Edits to an antibody Fv against ubiquitin-related modifier 1

The target is ubiquitin-related modifier 1: MTELNITLQFSGGMELLFDKQIEIKTSIPSEINGVKTTMKELIEFVKDKHLKERPELFVDGDTVRPGILVLINDADWELEGELEYEVAEGDKIVFISTLHGG

The starting Fv, with heavy (H:) and light (L:) chains each numbered sequentially, is: VH: QVQLVQSGAEVKKPGSSVKVSCKASGYTFTIRAIHWVRQAPGQGLEWIGVISFLTGQTAYNQKFKGRATITADKSTSTAYMELSSLRSEDTAVYYCARIGLLGSDGYGLQEVWGQGTLVTVSS VL: QIQLTQSPSSLSASVGDRVTITCSASSSVSYIYWYQQKPGKAPKAWIYKTSILESGVPSRFSGSGSGTDYTLTISSLQPEDFATYYCQQIHQGQRTFGGGTKVEIK

Computed backbone of the complex, before any changes:
Amino acid sequence: MTELNITLQFSGGMELLFDKQIEIKTSIPSEINGVKTTMKELIEFVKDKHLKERPELFVDGDTVRPGILVLINDADWELEGELEYEVAEGDKIVFISTLHGG
Amino acid sequence: QVQLVQSGAEVKKPGSSVKVSCKASGYTFTIRAIHWVRQAPGQGLEWIGVISFLTGQTAYNQKFKGRATITADKSTSTAYMELSSLRSEDTAVYYCARIGLLGSDGYGLQEVWGQGTLVTVSS
Amino acid sequence: QIQLTQSPSSLSASVGDRVTITCSASSSVSYIYWYQQKPGKAPKAWIYKTSILESGVPSRFSGSGSGTDYTLTISSLQPEDFATYYCQQIHQGQRTFGGGTKVEIK
């Protein structure tokens, strides 16, 4: 089992849901259930392992709440395929809260 | 609701360029990114690329890299797609779209397509 | 890029028939997205994440599959289902569509 070392960052008030941590360096398996780990699995991992409160303010179904912006290595995750993006060693994932999801 | 309105049909000669516009109207606060997709007559759909209104970054289908340029003017909520060195096989209807990866759940992230712009390349 | 092969390329079926359209990927994908397109119109999102129907899509439609093999099924074909159906996938920011399956009612 290979682990991926990643950096999670939180801003725009998102850090309040994570005990005011603005950065978490952690690791996640490169495969889960025989499938390469994608942002879908990463979001579930962040929710289960690091989120301190109020999961409805972070997730909606298997993705982030619509008012949350996601950057992968400084790129808008929509350019990278959003939930379909395969997480890689050294990735930096940023979750940015906005006032409202629209 | 968001609507995407494209510029009108164009007739172009081989070797020239075309620039198609796509203006968002309505609740434009929900526009995150605009994709461009084309469809040649009687053919299937082909993704050209995308621009993020959040970051200004672009990504392109590798087949179009070097010929396609996608830009946006956030102040007017308008995206543009320019295709250079036109050939007859570039004759197609060009669509802009806000593609939603999550289902429509009332957040204004529903998938919206423009009406299409016919570009005809002929000598 | 991952190529999507749809089968059949066209079909003709009677009202009430069960219709199945396949989409095969050149390598494993996480999800398939389906679009319906009627002549002269832009495509409409129809099924997302393999099996979830878009709002307003009749329950006679369903999607299933995993890995490389995916299907769209119409349990009881209706006249308004005449259209071309496209599958789509996303991998590493690259989007590709299948070649389409044209469904004719007769």

All structures and outcomes here are computed predictions, and none has been tested by experiment.

The first trial makes H:L54I in CDR-H2, and the variant scores above the starting design. The start cannot be placed reliably on the target, so the leucine's contacts are unknown. The isoleucine rests against Leu69 in a target strand, and its branched shape may suit this hydrophobic spot better. The variant becomes the template, the best design so far, on which further edits are made.

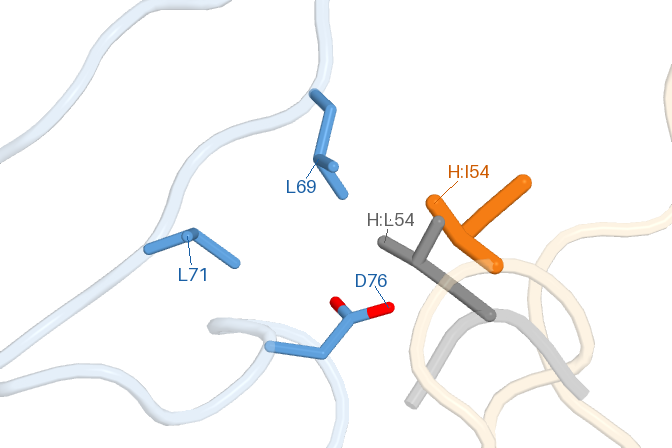
H:L54I with target Leu69, Leu71 and Asp76, showing the old side chain in gray, the new one in orange and target residues in blue. Each close-up shows one of several predicted models, with close polar atoms joined by dashes; the text follows the consensus of the predictions, so the two can differ.

The second trial, H:Q57H in CDR-H2, is predicted to be strongly deleterious. The glutamine hydrogen bonds to the backbone of target Asp74 and Asp76 and lies against Ala75, whereas the histidine variant has no dependable pose. A rigid ring probably cannot reproduce the bonding geometry of the flexible amide side chain. Glutamine stays.

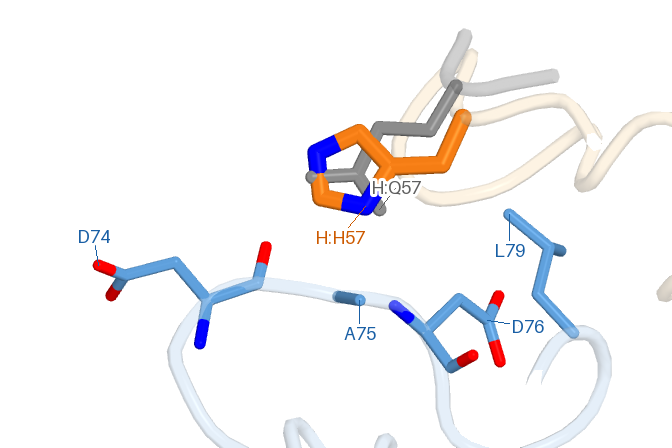
H:Q57H laid onto the template's pose, with target Asp74, Ala75, Asp76 and Leu79.

With H:A33K in CDR-H1, the third trial scores far below the template. The alanine sits against Glu78 in a target helix and hydrogen bonds to it through its own backbone. Lysine might seem a natural partner for glutamate, but the complex becomes uncertain, which suggests too little room for a long side chain. The edit is dropped.

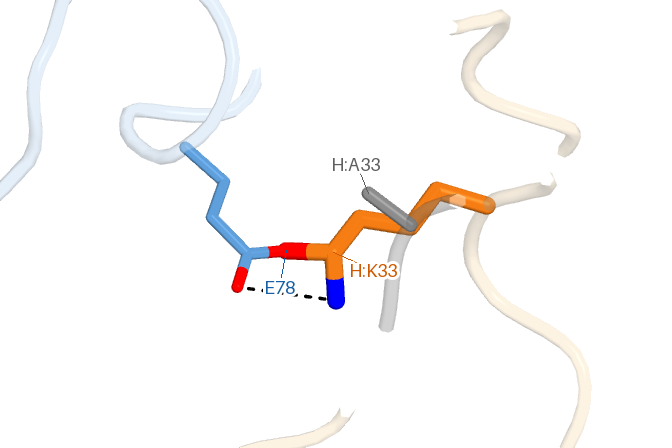
H:A33K with target Glu78.

The fourth trial introduces L:G93Y in CDR-L3, and predicted affinity is much lower. The glycine only grazes target Leu79 and Glu80, and with tyrosine no reliable arrangement emerges. The ring may crowd the interface, or the loop may need glycine's backbone freedom. The template is unchanged.

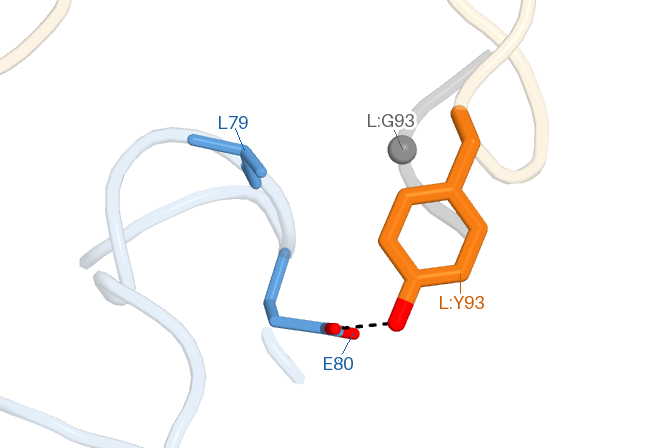
L:G93Y with target Leu79 and Glu80.

In the fifth trial, L:Y31N in CDR-L1 is predicted to be beneficial. The tyrosine leans on target Glu84, while the asparagine forms a hydrogen bond to it. A small amide donor plausibly serves this acidic loop residue better than contact with an aromatic ring does. The edit joins the template.

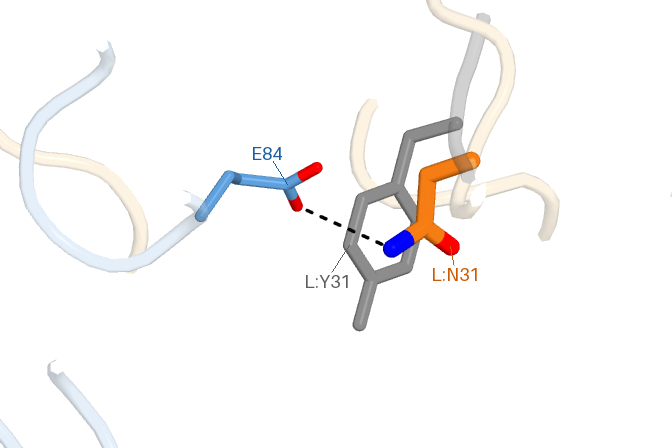
L:Y31N with target Glu84.

The sixth trial, H:Q57N, scores far below the new template and is discarded. Asparagine keeps the amide of glutamine but is one methylene shorter, and the variant cannot be positioned with confidence. The likely lesson is that the hydrogen bonds to the backbone of target Asp74 and Asp76 depend on reach as well as on the functional group.

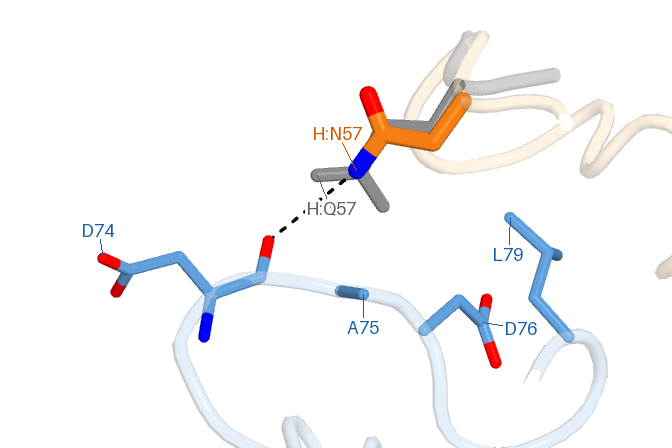
H:Q57N with target Asp74, Ala75, Asp76 and Leu79.

The seventh trial makes H:I99H in CDR-H3, which is predicted to be neutral. The isoleucine has only marginal contact with target Glu78, and the histidine finds no consistent partner. The pose shifts: H:Arg32 gains a salt bridge to target Glu82 and L:Arg95 gains hydrogen bonds to the backbone of target Glu78 and Leu79, while H:Leu101 loses its packing against Glu82. These changes may offset one another, and the template keeps isoleucine.

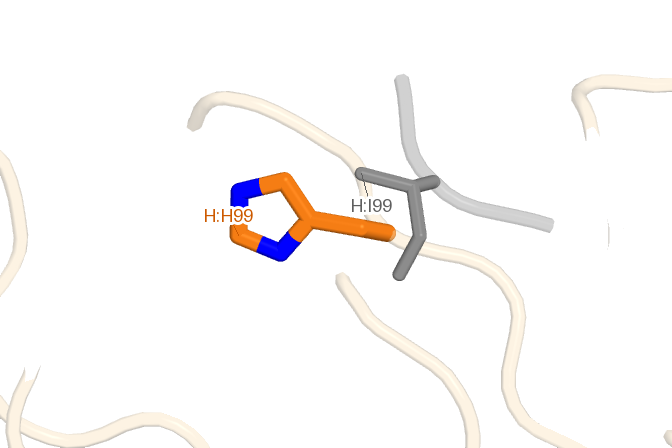
H:I99H, with no target residue near enough to be drawn.

Predicted affinity is far lower with H:A33R, the eighth trial. The alanine's close contact with target Glu78 gives way to an unresolved complex, as it does with lysine. Two long cationic side chains fare alike, so space seems to matter more here than charge complementarity. Alanine is retained.

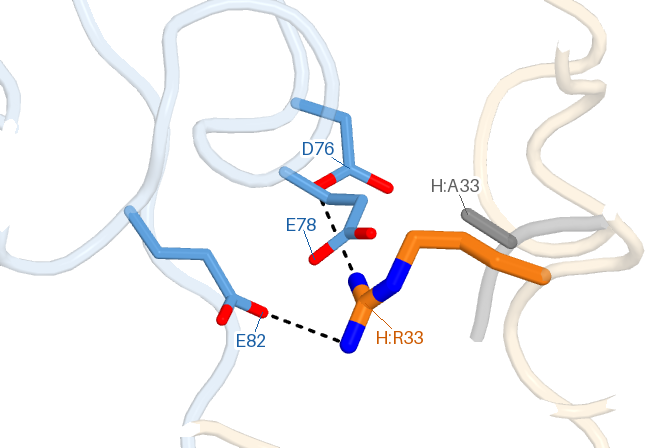
H:A33R with target Asp76, Glu78 and Glu82.

The ninth trial, H:T55I in CDR-H2, scores below the template. The threonine brushes target Leu71 and Asp76, and the isoleucine brushes these and Asp74. The pose shifts, adding a salt bridge from H:Arg32 to target Glu82 and packing of H:Gln57 against target Leu79. Those gains do not explain the decline, though replacing a hydroxyl with hydrocarbon near two aspartates may carry a cost. The edit is not kept.

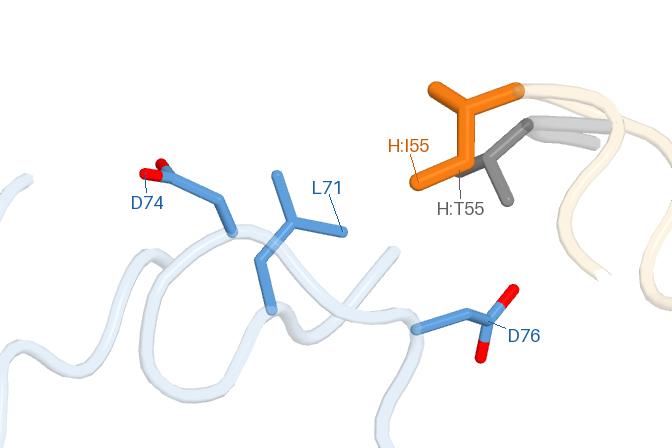
H:T55I with target Leu71, Asp74 and Asp76.

The tenth trial repeats L:G93Y, now on the template carrying L:Asn31, and it is again predicted to be strongly deleterious. Glycine still lies at the edge of target Leu79 and Glu80, and tyrosine again leaves the pose in doubt. The difficulty therefore seems to belong to CDR-L3, whichever of the two residues occupies L:31.

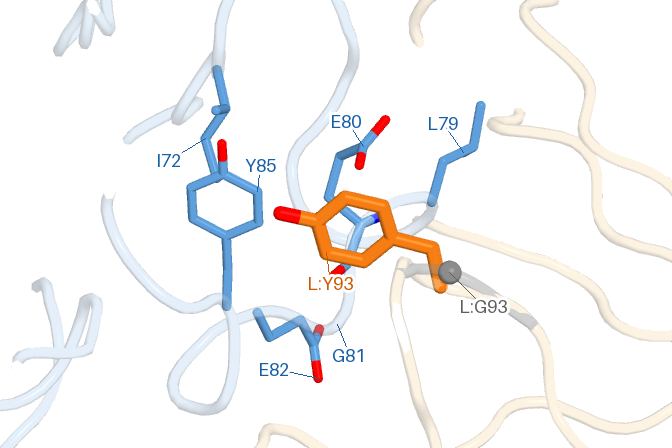
L:G93Y laid onto the template's pose, with target Ile72, Leu79, Glu80, Gly81, Glu82 and Tyr85.

In the eleventh trial, H:G103Y in CDR-H3 scores about level with the template. The glycine makes slight contact with target Asp62, whereas the tyrosine settles against target Thr63 and Pro66. Aromatic rings often pair well with proline, but here the added packing brings no net gain, for reasons the contacts do not reveal. Glycine remains.

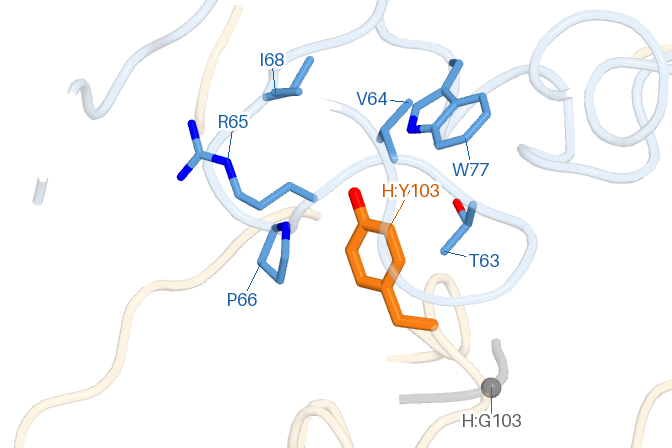
H:G103Y with the old binder laid onto the new pose, showing target Thr63, Val64, Arg65, Pro66, Ile68 and Trp77.

The twelfth trial changes the neighbouring residue with H:L102R, and predicted affinity is higher. The leucine has no persistent contact, and the arginine only skims target Thr63 and Leu83. Elsewhere, H:Leu101 trades packing against target Glu82 for Pro66, and L:Arg95 forms a salt bridge with Glu82. The benefit may come from these better matched pairings, or from added positive charge near an acidic surface. The edit is carried forward.

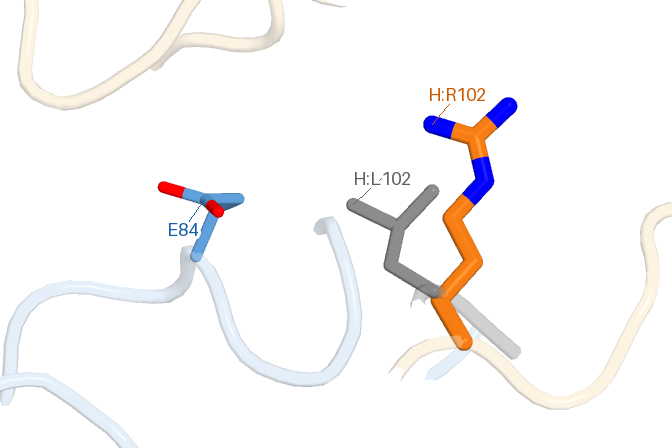
H:L102R with target Glu84.

The thirteenth trial, L:Y33A in CDR-L1, scores far above the template. The tyrosine both hydrogen bonds to target Glu84 and presses against it, while the alanine scarcely reaches it, and L:Asn31 also loses a hydrogen bond to that residue. In exchange, L:Ser30 gains packing against target Lys36 and Glu86, and H:Arg32 against target Glu78. Since both chains gain contacts, removing the bulky ring may let the whole Fv seat more favorably. Alanine enters the template.

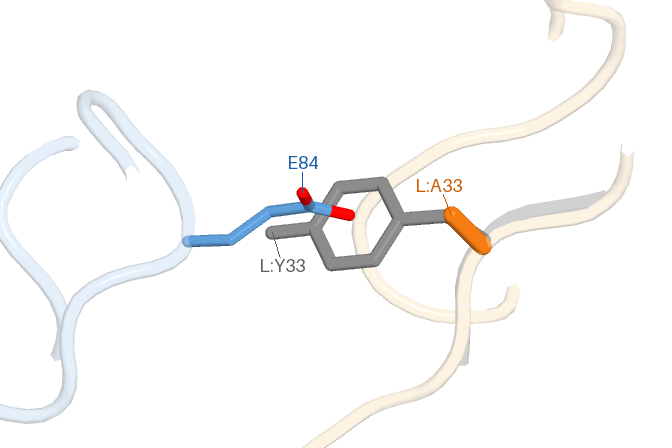
L:Y33A with the old binder laid onto the new pose, showing target Glu84.

In the fourteenth trial, L:R95Y in CDR-L3 is predicted to be highly deleterious. The arginine hydrogen bonds to the backbone of target Glu78, whereas the tyrosine makes only glancing contacts from Glu78 to Gly81. Packing is also lost between L:Tyr48 and target Leu83, and between L:Lys49 and target Lys40. The arginine, which is retained, probably helps hold the light chain in place over this acidic stretch.

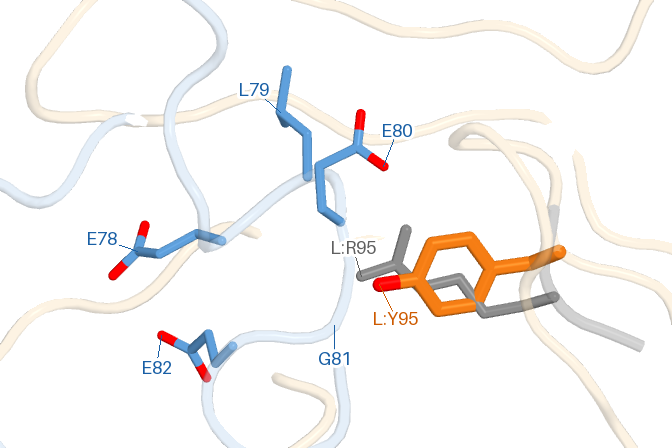
L:R95Y with target Glu78, Leu79, Glu80, Gly81 and Glu82.

The fifteenth trial, H:Q57Y, scores far below the template and is set aside. Glutamine still bonds to the backbone of target Asp74 and Asp76, while tyrosine yields no trustworthy pose. Together with the histidine and asparagine results, this suggests that hydrogen bonding ability is insufficient without glutamine's length and shape.

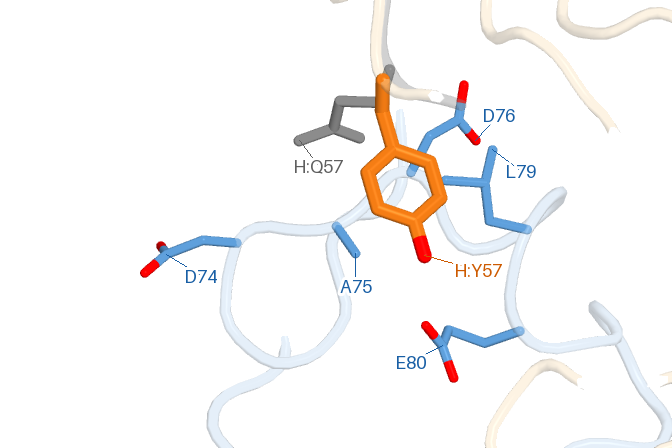
H:Q57Y laid onto the template's pose, with target Asp74, Ala75, Asp76, Leu79 and Glu80.

The best design carries H:L54I/H:L102R/L:Y31N/L:Y33A, scores far above the start and has a confidently predicted interface. Its sequence is: VH: QVQLVQSGAEVKKPGSSVKVSCKASGYTFTIRAIHWVRQAPGQGLEWIGVISFITGQTAYNQKFKGRATITADKSTSTAYMELSSLRSEDTAVYYCARIGLRGSDGYGLQEVWGQGTLVTVSS VL: QIQLTQSPSSLSASVGDRVTITCSASSSVSNIAWYQQKPGKAPKAWIYKTSILESGVPSRFSGSGSGTDYTLTISSLQPEDFATYYCQQIHQGQRTFGGGTKVEIK

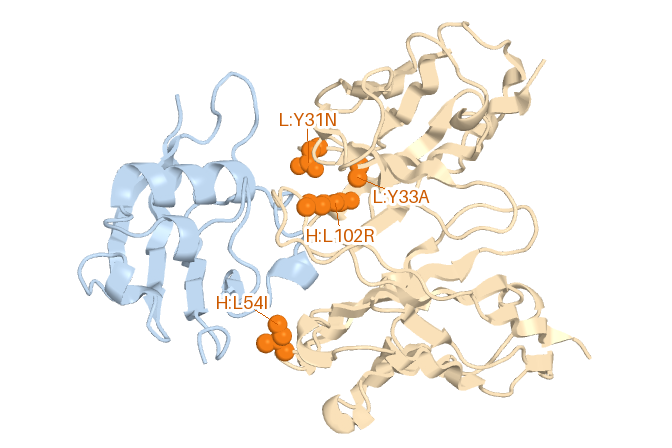
The whole final complex, with the target in pale blue, the binder in pale orange and the side chains that differ from the start as orange spheres.

The predictions favor a binder that meets this largely acidic surface with well placed hydrogen bond donors and positive charges, while covering its hydrophobic patches with compact aliphatic groups. In CDR-H2, that means isoleucine at H:54 against target Leu69, glutamine at H:57 for the backbone of target Asp74 and Asp76, and threonine over isoleucine at H:55. The final model also has H:Ser52 bonding to target Asp76, and H:Val50 and H:Ala59 covering target Leu79, although no trial tests these positions.

Arginine is favored at L:95, which bonds to the backbone of target Glu78, and at H:102, which forms a salt bridge with target Glu84 in the final model. There, L:Asn31 bonds to the backbone of Glu84, and the unedited H:Arg32 and L:Lys49 pair with target Glu78 and Glu41, respectively. CDR-H3 adds packing around target Pro66 and hydrogen bonds along target Asp60 to Asp62.

Small residues are favored at H:33, L:33 and L:93, namely alanine, alanine and glycine. The predictions argue against long cationic side chains at H:33 despite the nearby target glutamate, against tyrosine at L:31, L:33, L:93 or L:95, and against even a conservative replacement of H:Gln57.